Researcher: The target is the bacterial copper chaperone CopZ: MADKREILNVGGMSCEMCAKSVARALKTLDGVHHVKVELDDDLVEVDYDESKVELAALKKAVEEAGYDIV

The starting antibody Fv is: VH: QVQLQESGPGLVKPSETLSLTCTVSGGSIEISKRRWGWIRQPPGKGLEWIGSIYRGGITSYNPSLKSRVTISVDTSKNQFSLKMNSMTAADTAVYYCARILRTLILDGGSRLVRSFAYWGQGTLVTVSS VL: QSALTQPPSVSGAPGQRVAISCTGSSANIGAGNSVHWYQQLPRTAPKLLIYGNKFRASGVPDRFSGSQSGTSASLVITGLQPEDEADYFCQSFDDSLNAEVFGTGTKVTVL

Co-folded model of the target and the binder:
Amino acid sequence: MADKREILNVGGMSCEMCAKSVARALKTLDGVHHVKVELDDDLVEVDYDESKVELAALKKAVEEAGYDIV
Amino acid sequence: QVQLQESGPGLVKPSETLSLTCTVSGGSIEISKRRWGWIRQPPGKGLEWIGSIYRGGITSYNPSLKSRVTISVDTSKNQFSLKMNSMTAADTAVYYCARILRTLILDGGSRLVRSFAYWGQGTLVTVSS
Amino acid sequence: QSALTQPPSVSGAPGQRVAISCTGSSANIGAGNSVHWYQQLPRTAPKLLIYGNKFRASGVPDRFSGSQSGTSASLVITGLQPEDEADYFCQSFDDSLNAEVFGTGTKVTVL
């Protein structure tokens, strides 16, 4: 397994429920291992298997959840 | 990465007021979103939380110190400060400022944790006549 | 007395395993409040090591691990290295005291 870590700057996460929505959207993708949201910096850290999911799919999942990638 | 640096007098007389400042660099204090705290450590002893400031100026204080402590922020200088009245020899300690992070963890369910993630180098304050 | 109690010291030879307990109560760890761990090297500031009971902070080697059960928590160091010689503090929130509380601290000695 090829683990990769990406840090996304996600705009519009103003509350805990917003962060939960983003984290849940990412966690449902096959190949995503862990999602951490640093709420006060608008950062989302994703650990994933790059052979199963691409960065573009991570970004699309965030956007489909209703939030902007900055 | 934000960096924190404490400044202030190293020597304070008994009954006087301690005033310390934490200067934030490499990033903004951004008090509307970010959280900051003060912790102290008497020489050779453990750590004691003094208080925290967050959400535009809301403060939380250790109840054992609350009557003597004020934490404030100056966003124009990218600084936050500690005042502690009525200092005694028991208040001799290394004083640290720190940044508090809130992290959402998906761990069976979801939970929000708060940790003291970044610390200044500390400044020794001695209370002596 | 202290809301979070740790052994004053533990020791091990290089490569061995050491464990540090953090004994709390129903007012802190037992209330579901997360446990964090800090490493303090001699004459330096504390550094966040473990947060949220078991998650390693950035740059922390995987030989450090944390766990929580009931009213207690544990920090385990495997493959002990000379540079691990430091003081270690647990930390949680105490609902009764309405305060962040740190453990009494444990000095780890590498033999």
């Amino acid at each position: 397994m090829a683990d990769k870590r990406e840090i996304l700057n996600v705009g519009g996460m103003s509350c805990e429920m917003c962060a939960k929505s983003v984290a849940r959207a990412l966690k449902t993708l096959d190949g995503v291992h862990h999602v951490k949201v640093e709420l006060d910096d608008d950062l989302v850290e994703v650990d994933y298997d790059e052979s199963k999911v691409e960065l573009a799919a991570l970004k699309k999942a965030v956007e489909e959840a209703g939030y902007d990638i900055v | 990465q934000v960096q924190l640096q404490e400044s202030g007098p190293g020597l304070v007389k008994p009954s006087e007021t301690l005033s310390l400042t934490c200067t934030v660099s490499g990033g903004s204090i951004e008090i509307s979103k970010r959280r900051w705290g003060w912790i102290r450590q008497p020489p050779g002893k453990g750590l004691e939380w003094i208080g925290s400031i967050y959400r535009g100026g809301i403060t939380s204080y250790n109840p054992s110190l609350k009557s003597r402590v004020t934490i404030s922020v100056d966003t124009s200088k990218n600084q936050f400060s500690l005042k502690m009245n009525s200092m005694t020899a028991a208040d001799t300690a290394v004083y640290y400022c720190a940044r508090i992070l809130r992290t959402l963890i998906l761990d069976g369910g979801s939970r929000l944790v708060r940790s003291f993630a970044y610390w200044g180098q500390g400044t020794l304050v001695t209370v002596s006549s | 007395q202290s809301a979070l109690t740790q052994p004053p010291s533990v020791s091990g030879a290089p490569g061995q395993r050491v464990a540090i307990s953090c004994t709390g109560s129903s007012a802190n760890i037992g209330a579901g409040n997360s446990v964090h761990w800090y490493q303090q090297l001699p004459r330096t500031a504390p550094k966040l090591l473990i947060y949220g009971n078991k998650f390693r902070a950035s740059g922390v080697p995987d030989r450090f691990s944390g766990s929580q059960s009931g009213t207690s928590a544990s920090l385990v160091i495997t493959g002990l290295q000379p540079e691990d010689e430091a003081d270690y503090f647990c930390q949680s929130f105490d609902d009764s005291l309405n305060a962040e509380v740190f453990g009494t601290g444990t000095k780890v000695t590498v033999l």

Which site are we discussing?

Modeller: A face of CopZ comprising the helix from Glu16 to Lys27, the strand from His33 to Glu38, and the loop from Leu39 to Asp41, followed by Asp42. HC and LC mark the antibody's heavy and light chains, each numbered sequentially; residues without a chain label belong to CopZ. All structures are models, and binding effects are predicted by scoring their interfaces, not measured. The starting design, our initial parent, has no reliable placement on the target.

Researcher: What happens with HC L101R, HC L104Y and LC F55Y?

Modeller: This candidate is far superior by the score and becomes the parent. It now has a defined pose. In CDR-H3, HC Arg101 forms a salt bridge with Glu38, while HC Tyr104 lies against Ala19, Lys20, Ala23 and Val37 and hydrogen-bonds to Val37, backbone to backbone. LC Tyr55, in CDR-L2, meets Lys36. The substitutions arrive together, so this comparison cannot divide the credit.

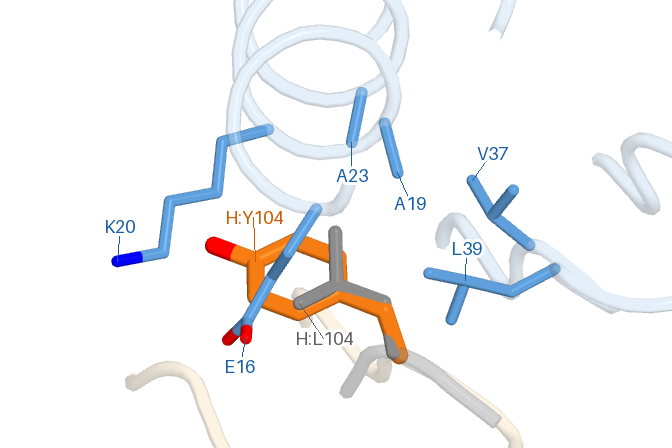
HC L104Y beside Ala19, Lys20, Ala23 and Val37, with the old side chain gray, the new one orange and target residues blue. The close-ups each come from a single predicted structure, whose polar contacts are dashed; the text goes by what most predictions agree on, which may be fewer bonds.

Researcher: And HC K33N, HC R101K and HC Y104L?

Modeller: They are predicted to be very harmful. HC Asn33, in CDR-H1, still touches Asp40 but lacks the lysine's salt bridge to Asp42. HC Lys101 contacts Glu38 without bridging to it, despite retaining the charge, and HC Leu104 misses Ala23. Poorer charge pairing and packing may both contribute.

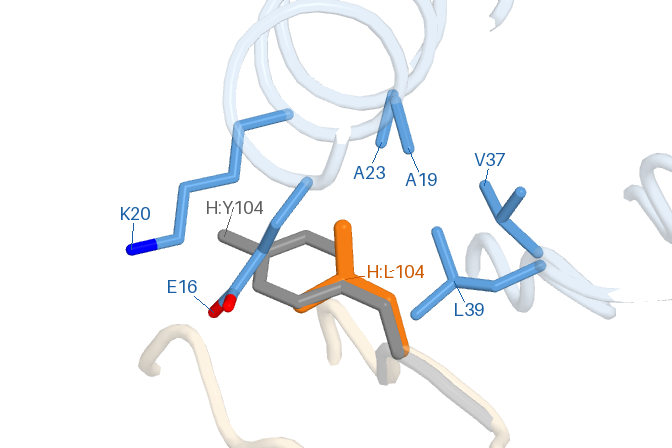
HC Y104L with Ala19, Lys20, Ala23 and Val37.

Researcher: What about HC R99T, HC R101K and HC R102L, all in CDR-H3?

Modeller: That candidate is much inferior by the score, with no dependable pose. In the parent, these arginines pair with Asp41, Glu38 and Asp40 respectively. Removing so much positive charge opposite an acidic patch is a plausible cause.

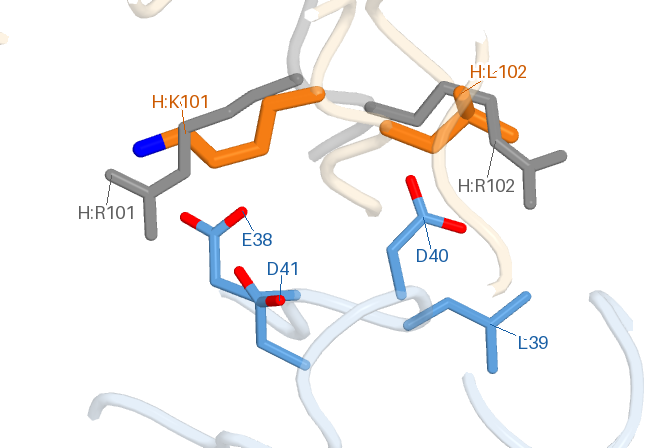
HC R102L and HC R101K near Glu38, Leu39, Asp40 and Asp41.

Researcher: How does HC Y104L fare alone?

Modeller: It is predicted to be harmful. Leucine keeps the backbone hydrogen bond to Val37 and touches Ala19 and Lys20, but gives up the packing against Ala23 and Val37. Tyrosine's broad ring seems to cover this surface between helix and strand better than a short, branched side chain.

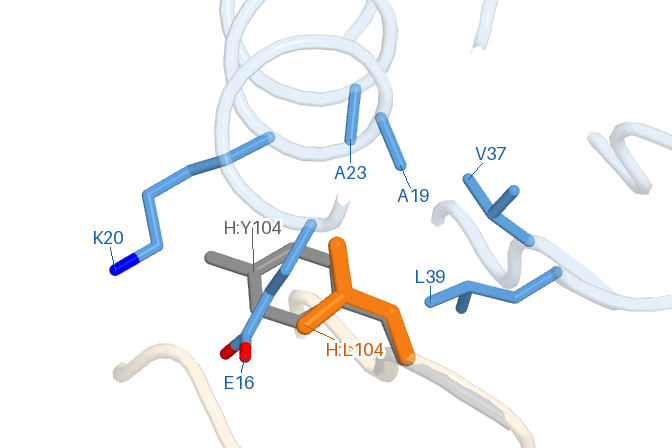
The single substitution HC Y104L near Ala19, Lys20, Ala23 and Val37.

Researcher: Take HC R34I, HC R99H and HC Y104W.

Modeller: By the score, this is far inferior, and its placement is uncertain. HC Arg34, in CDR-H1, and HC Arg99 both bridge to Asp41 in the parent; neither isoleucine nor mostly neutral histidine readily replaces that charge. With those changes alongside it, tryptophan's fit against the helix cannot be judged.

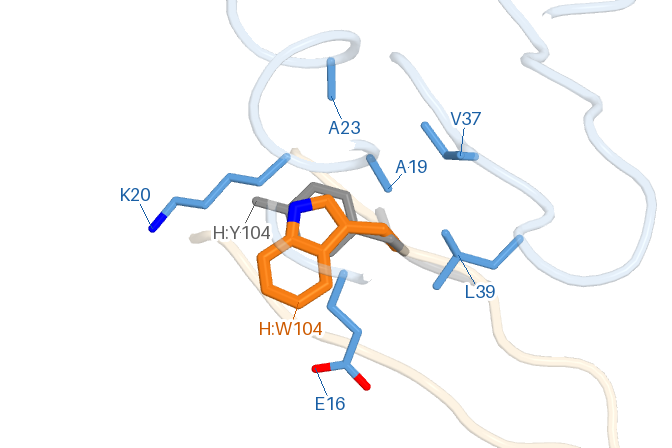
HC Y104W with Ala19, Lys20, Ala23 and Val37.

Researcher: What does HC L112W do?

Modeller: It is predicted to be helpful, making this the new parent. Leucine at this CDR-H3 position touches only Glu16, whereas tryptophan also reaches Ala19 and Leu39. Its large ring probably buries more nonpolar surface. Nearby, HC Arg102 loses its packing against Leu39 but gains a salt bridge to Glu16, and HC Lys33 gains a hydrogen bond to the Leu39 backbone.

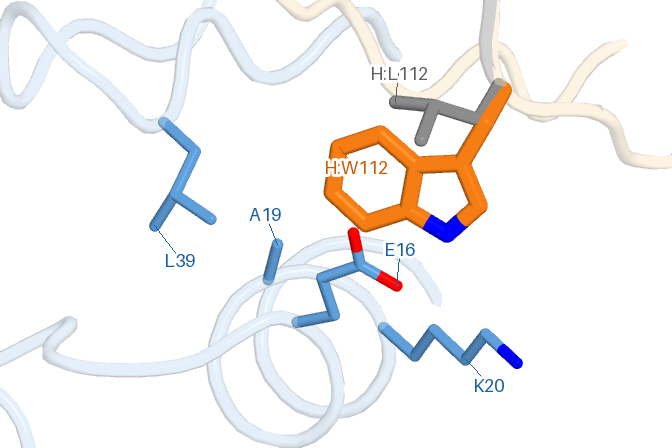
HC L112W beside Glu16, Ala19 and Leu39.

Researcher: Suppose we combine HC R102L, HC T103N and HC Y104N.

Modeller: The combination is predicted to be severely harmful, leaving no trustworthy pose. It removes the arginine that bridges Glu16 and Asp40, the threonine that hydrogen-bonds to Glu38, and the ring that covers the helix. Any of these losses could matter.

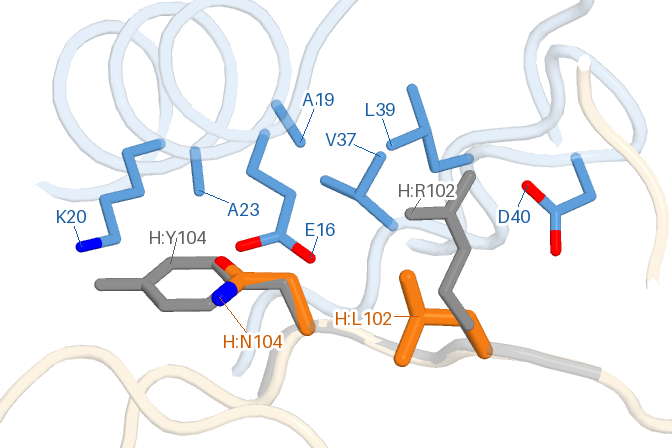
HC R102L and HC Y104N, laid onto the parent's pose, near Glu16, Ala19, Lys20, Ala23 and Asp40.

Researcher: What about HC L106F, HC D107I and LC Y51H?

Modeller: This candidate is far inferior by the score. In CDR-H3, HC Phe106 keeps leucine's contacts with Ala23, Lys27 and the Val35 backbone and adds Arg24, while HC Ile107 still meets His34. However, LC His51, in the framework, only grazes Lys36, which its tyrosine lay against. LC Tyr55 also loses Lys36, HC Tyr104 loses Ala19, and HC Lys33 loses its bond to Leu39. The added contact apparently cannot offset these losses.

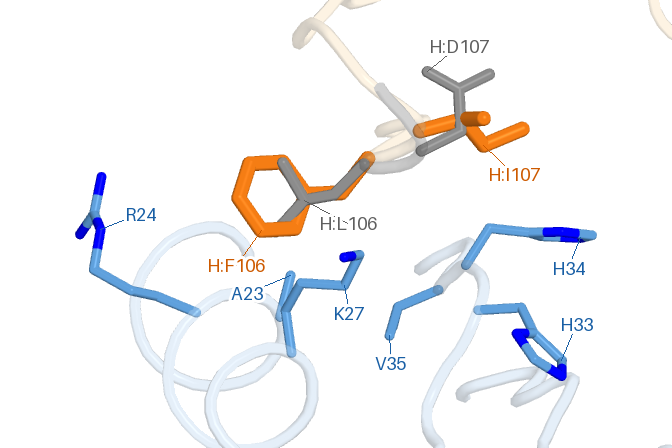
HC L106F and HC D107I with Ala23, Arg24, Lys27, His34 and Val35.

Researcher: And HC R34H, HC R99N and HC W112Y?

Modeller: A large harmful effect is predicted, and the model cannot place the antibody with confidence. Both arginines that pair with Asp41 are gone again, and a smaller ring replaces the tryptophan spanning Glu16, Ala19 and Leu39. The recurrence suggests that Asp41 needs positive partners, though neither arginine is changed alone.

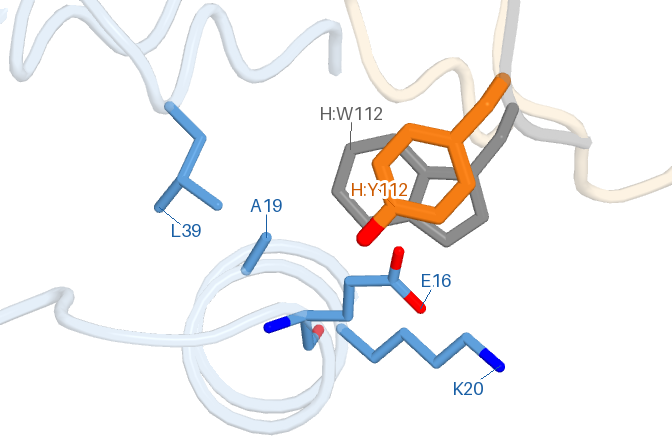
HC W112Y near Glu16, Ala19 and Leu39.

Researcher: How do HC R101E, HC L106F and LC Y55R compare?

Modeller: They are much inferior by the score, without a settled pose. Against the parent's geometry, HC Glu101 would face Glu38, and LC Arg55 would face Lys36 where tyrosine touches that lysine and His34. Like charges may repel at both places, so the phenylalanine's own effect remains unknown.

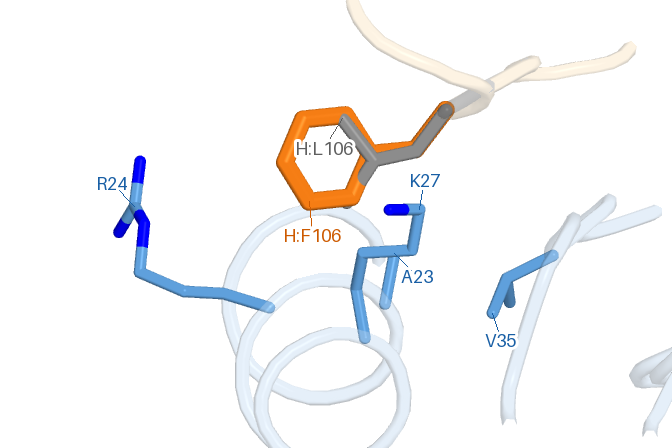
HC L106F with Ala23, Arg24, Lys27 and Val35.

Researcher: Consider HC T103V, HC L106N and LC Y55G.

Modeller: These are predicted to be strongly harmful. HC Val103 touches Glu38 but lacks threonine's hydroxyl for the hydrogen bond. Polar HC Asn106 retains Lys27 and the backbone bond to Val35 but loses Ala23. LC Gly55 loses His34 and hardly reaches Lys36. LC Tyr51 also parts from Lys36, and HC Tyr104 from Ala19, suggesting a generally looser fit.

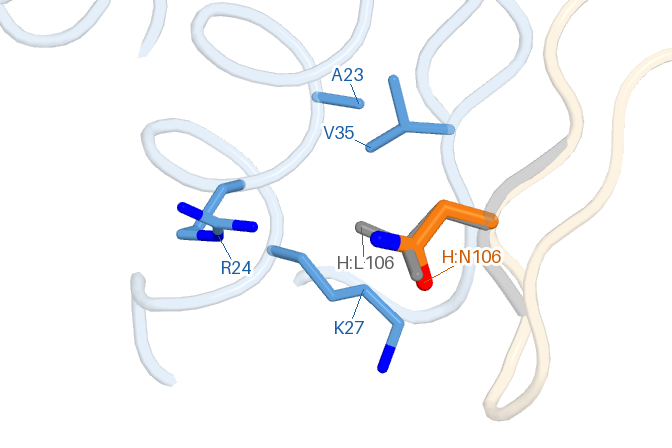
HC L106N beside Ala23, Lys27 and Val35.

Researcher: What follows from HC R34K, HC R101L and HC W112L?

Modeller: The result is far inferior by the score, with no credible pose. Two substitutions restore starting residues, removing the partner for Glu38 and the ring that reaches Ala19 and Leu39. That could suffice, so we cannot tell whether lysine can replace HC Arg34 opposite Asp41.

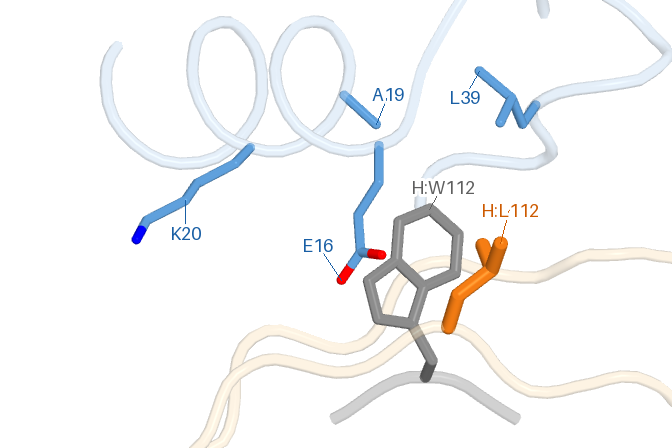
HC W112L near Glu16, Ala19 and Leu39.

Researcher: What about HC Y54G, HC G108E and HC S115T?

Modeller: This candidate is superior by the score and takes over as parent. HC position 54 lies in CDR-H2 and the others in CDR-H3, and none touches CopZ consistently before or after. HC Arg102 even loses a backbone hydrogen bond with Asp40. The contacts do not explain the gain; an effect on loop shape is only a possibility.

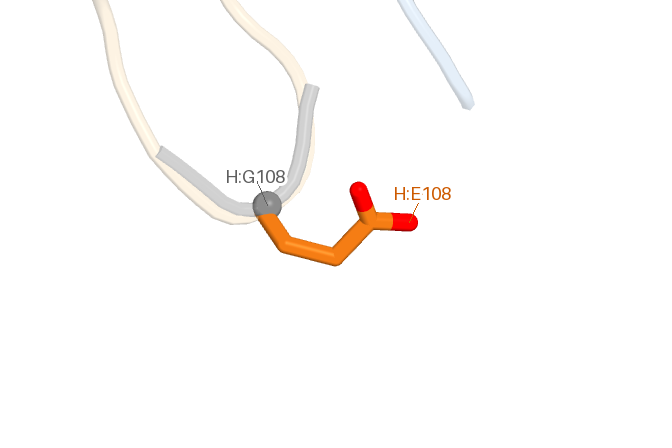
HC G108E, with no target residue near enough to draw.

Researcher: And HC Y104F, HC I105V and HC D107Y?

Modeller: Together they are predicted to be very harmful. HC Phe104 lacks tyrosine's hydroxyl and loses Ala19, while the smaller HC Val105 still touches Lys36. HC Tyr107 keeps His34 and adds a hydrogen bond to Lys27 involving backbone, and HC Lys33 and HC Arg102 gain contacts too. Those gains leave so large a decline poorly explained.

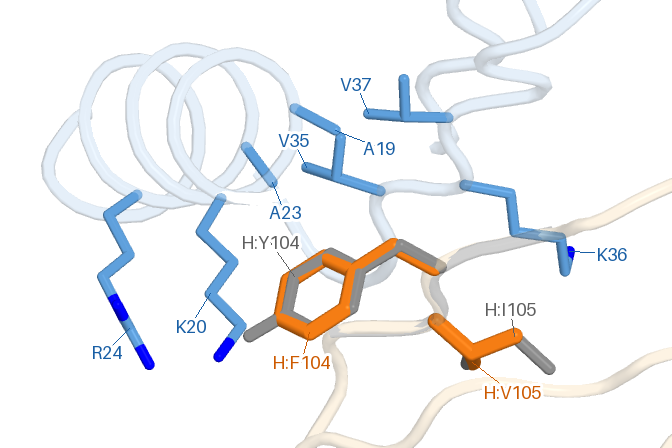
HC Y104F and HC I105V with Ala19, Lys20, Ala23, Lys36 and Val37.

Researcher: How about HC R102K, HC Y104M and LC Y55I?

Modeller: The score puts this far inferior to the parent. HC Lys102 bridges to Glu16 but loses Asp40, perhaps because arginine's wider charged group is better at spanning both. HC Met104 touches Lys20 and Val37 but misses Ala19 and Ala23, and HC Trp112 loses Leu39. LC Ile55 retains His34 and Lys36, so the visible losses are in HC.

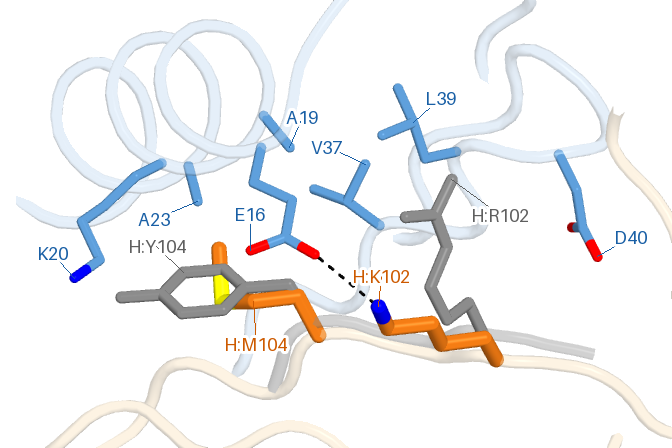
HC Y104M and HC R102K near Glu16, Ala19, Lys20, Ala23, Val37 and Asp40.

Researcher: What does LC Y51G do by itself?

Modeller: It is predicted to be harmful. Glycine cannot maintain the contact with Lys36, and LC Tyr55 loses His34, although HC gains backbone-directed hydrogen bonds to Met13, Leu39 and Asp40. The framework tyrosine probably offers a useful surface for the long lysine side chain and may support its neighbour.

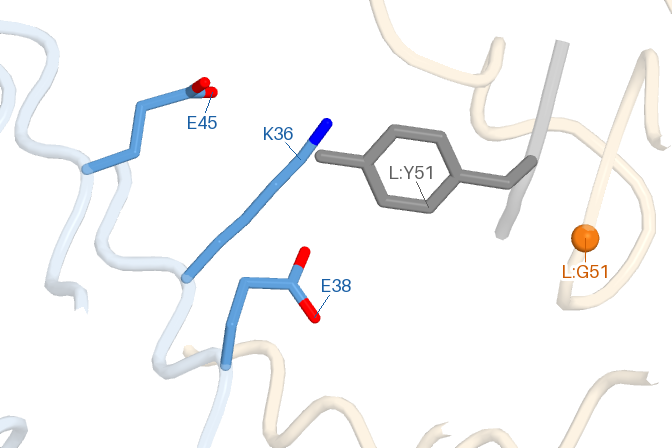
LC Y51G near Lys36, Glu38 and Glu45.

Researcher: And LC K54S?

Modeller: It is predicted to be harmless, about level with the parent, and is not carried forward. Neither lysine nor serine at this CDR-L2 position makes lasting contact with CopZ. HC Arg102 regains its backbone hydrogen bond with Asp40, without evident benefit.

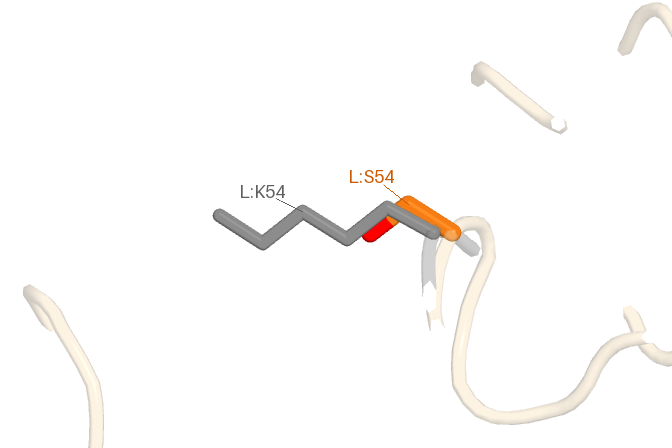
LC K54S, with no target residue within drawing range.

Researcher: What happens with HC R101Y?

Modeller: That substitution alone is far inferior by the score. Tyrosine touches Glu38 and Asp41 and hydrogen-bonds to the latter, while HC Arg102 gains a backbone bond to Leu39. But the salt bridge to Glu38 disappears. That charge pair seems worth more than the added neutral contacts, and lysine's earlier failure to form it points to arginine specifically.

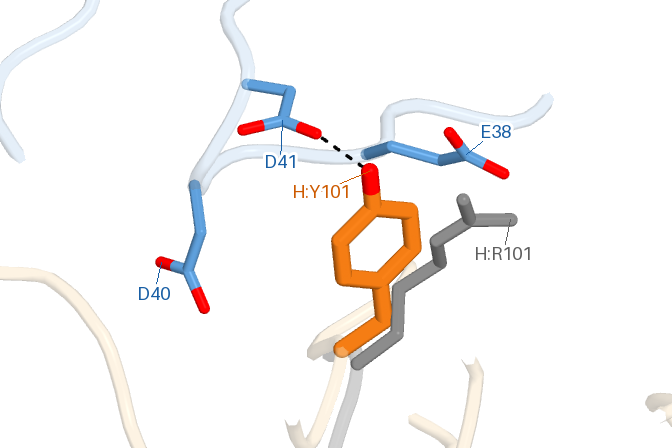
HC R101Y beside Glu38, Asp40 and Asp41.

Researcher: Which design is best overall?

Modeller: The current parent, which carries HC Y54G, L101R, L104Y, G108E, L112W and S115T, plus LC F55Y. It is far superior to the start by the score and has a confidently predicted interface. Its sequence is: VH: QVQLQESGPGLVKPSETLSLTCTVSGGSIEISKRRWGWIRQPPGKGLEWIGSIGRGGITSYNPSLKSRVTISVDTSKNQFSLKMNSMTAADTAVYYCARIRRTYILDEGSRWVRTFAYWGQGTLVTVSS VL: QSALTQPPSVSGAPGQRVAISCTGSSANIGAGNSVHWYQQLPRTAPKLLIYGNKYRASGVPDRFSGSQSGTSASLVITGLQPEDEADYFCQSFDDSLNAEVFGTGTKVTVL

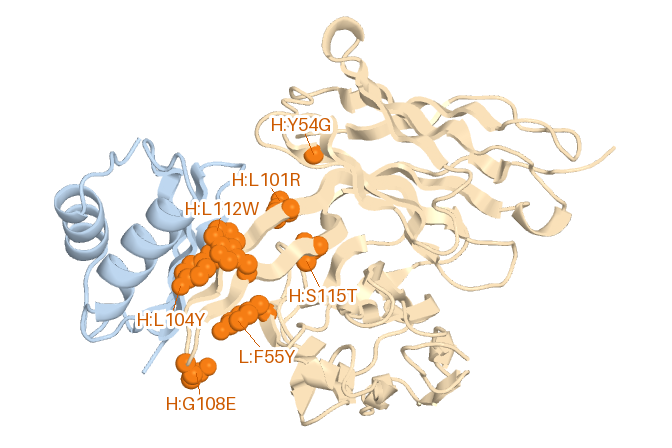
The final complex, with CopZ pale blue, the antibody pale orange and side chains that differ from the start as orange spheres.

Researcher: So what does CopZ want from a binder?

Modeller: The predictions favor positive side chains facing its acidic residues: HC Arg101 for Glu38, HC Arg102 for Glu16 and Asp40, HC Arg34 and HC Arg99 for Asp41, and HC Lys33 for Asp42. HC Thr103 adds a hydroxyl for Glu38.

Beside that patch, they favor broad rings: HC Tyr104 over Ala19, Lys20 and Ala23, HC Trp112 across Glu16, Ala19 and Leu39, and LC Tyr51 and LC Tyr55 against Lys36. HC Leu106 adds nonpolar contact with Ala23 and Lys27, and the backbone at HC positions 104 and 106 pairs with Val37 and Val35 along the strand.

Single substitutions support HC Arg101, HC Tyr104, HC Trp112 and LC Tyr51 most directly; the rest depends on modelled contacts and combined changes. The predictions argue against neutralizing or reversing the positive charges, assuming lysine can stand in for arginine, shrinking the rings, or trading a salt bridge for extra contact.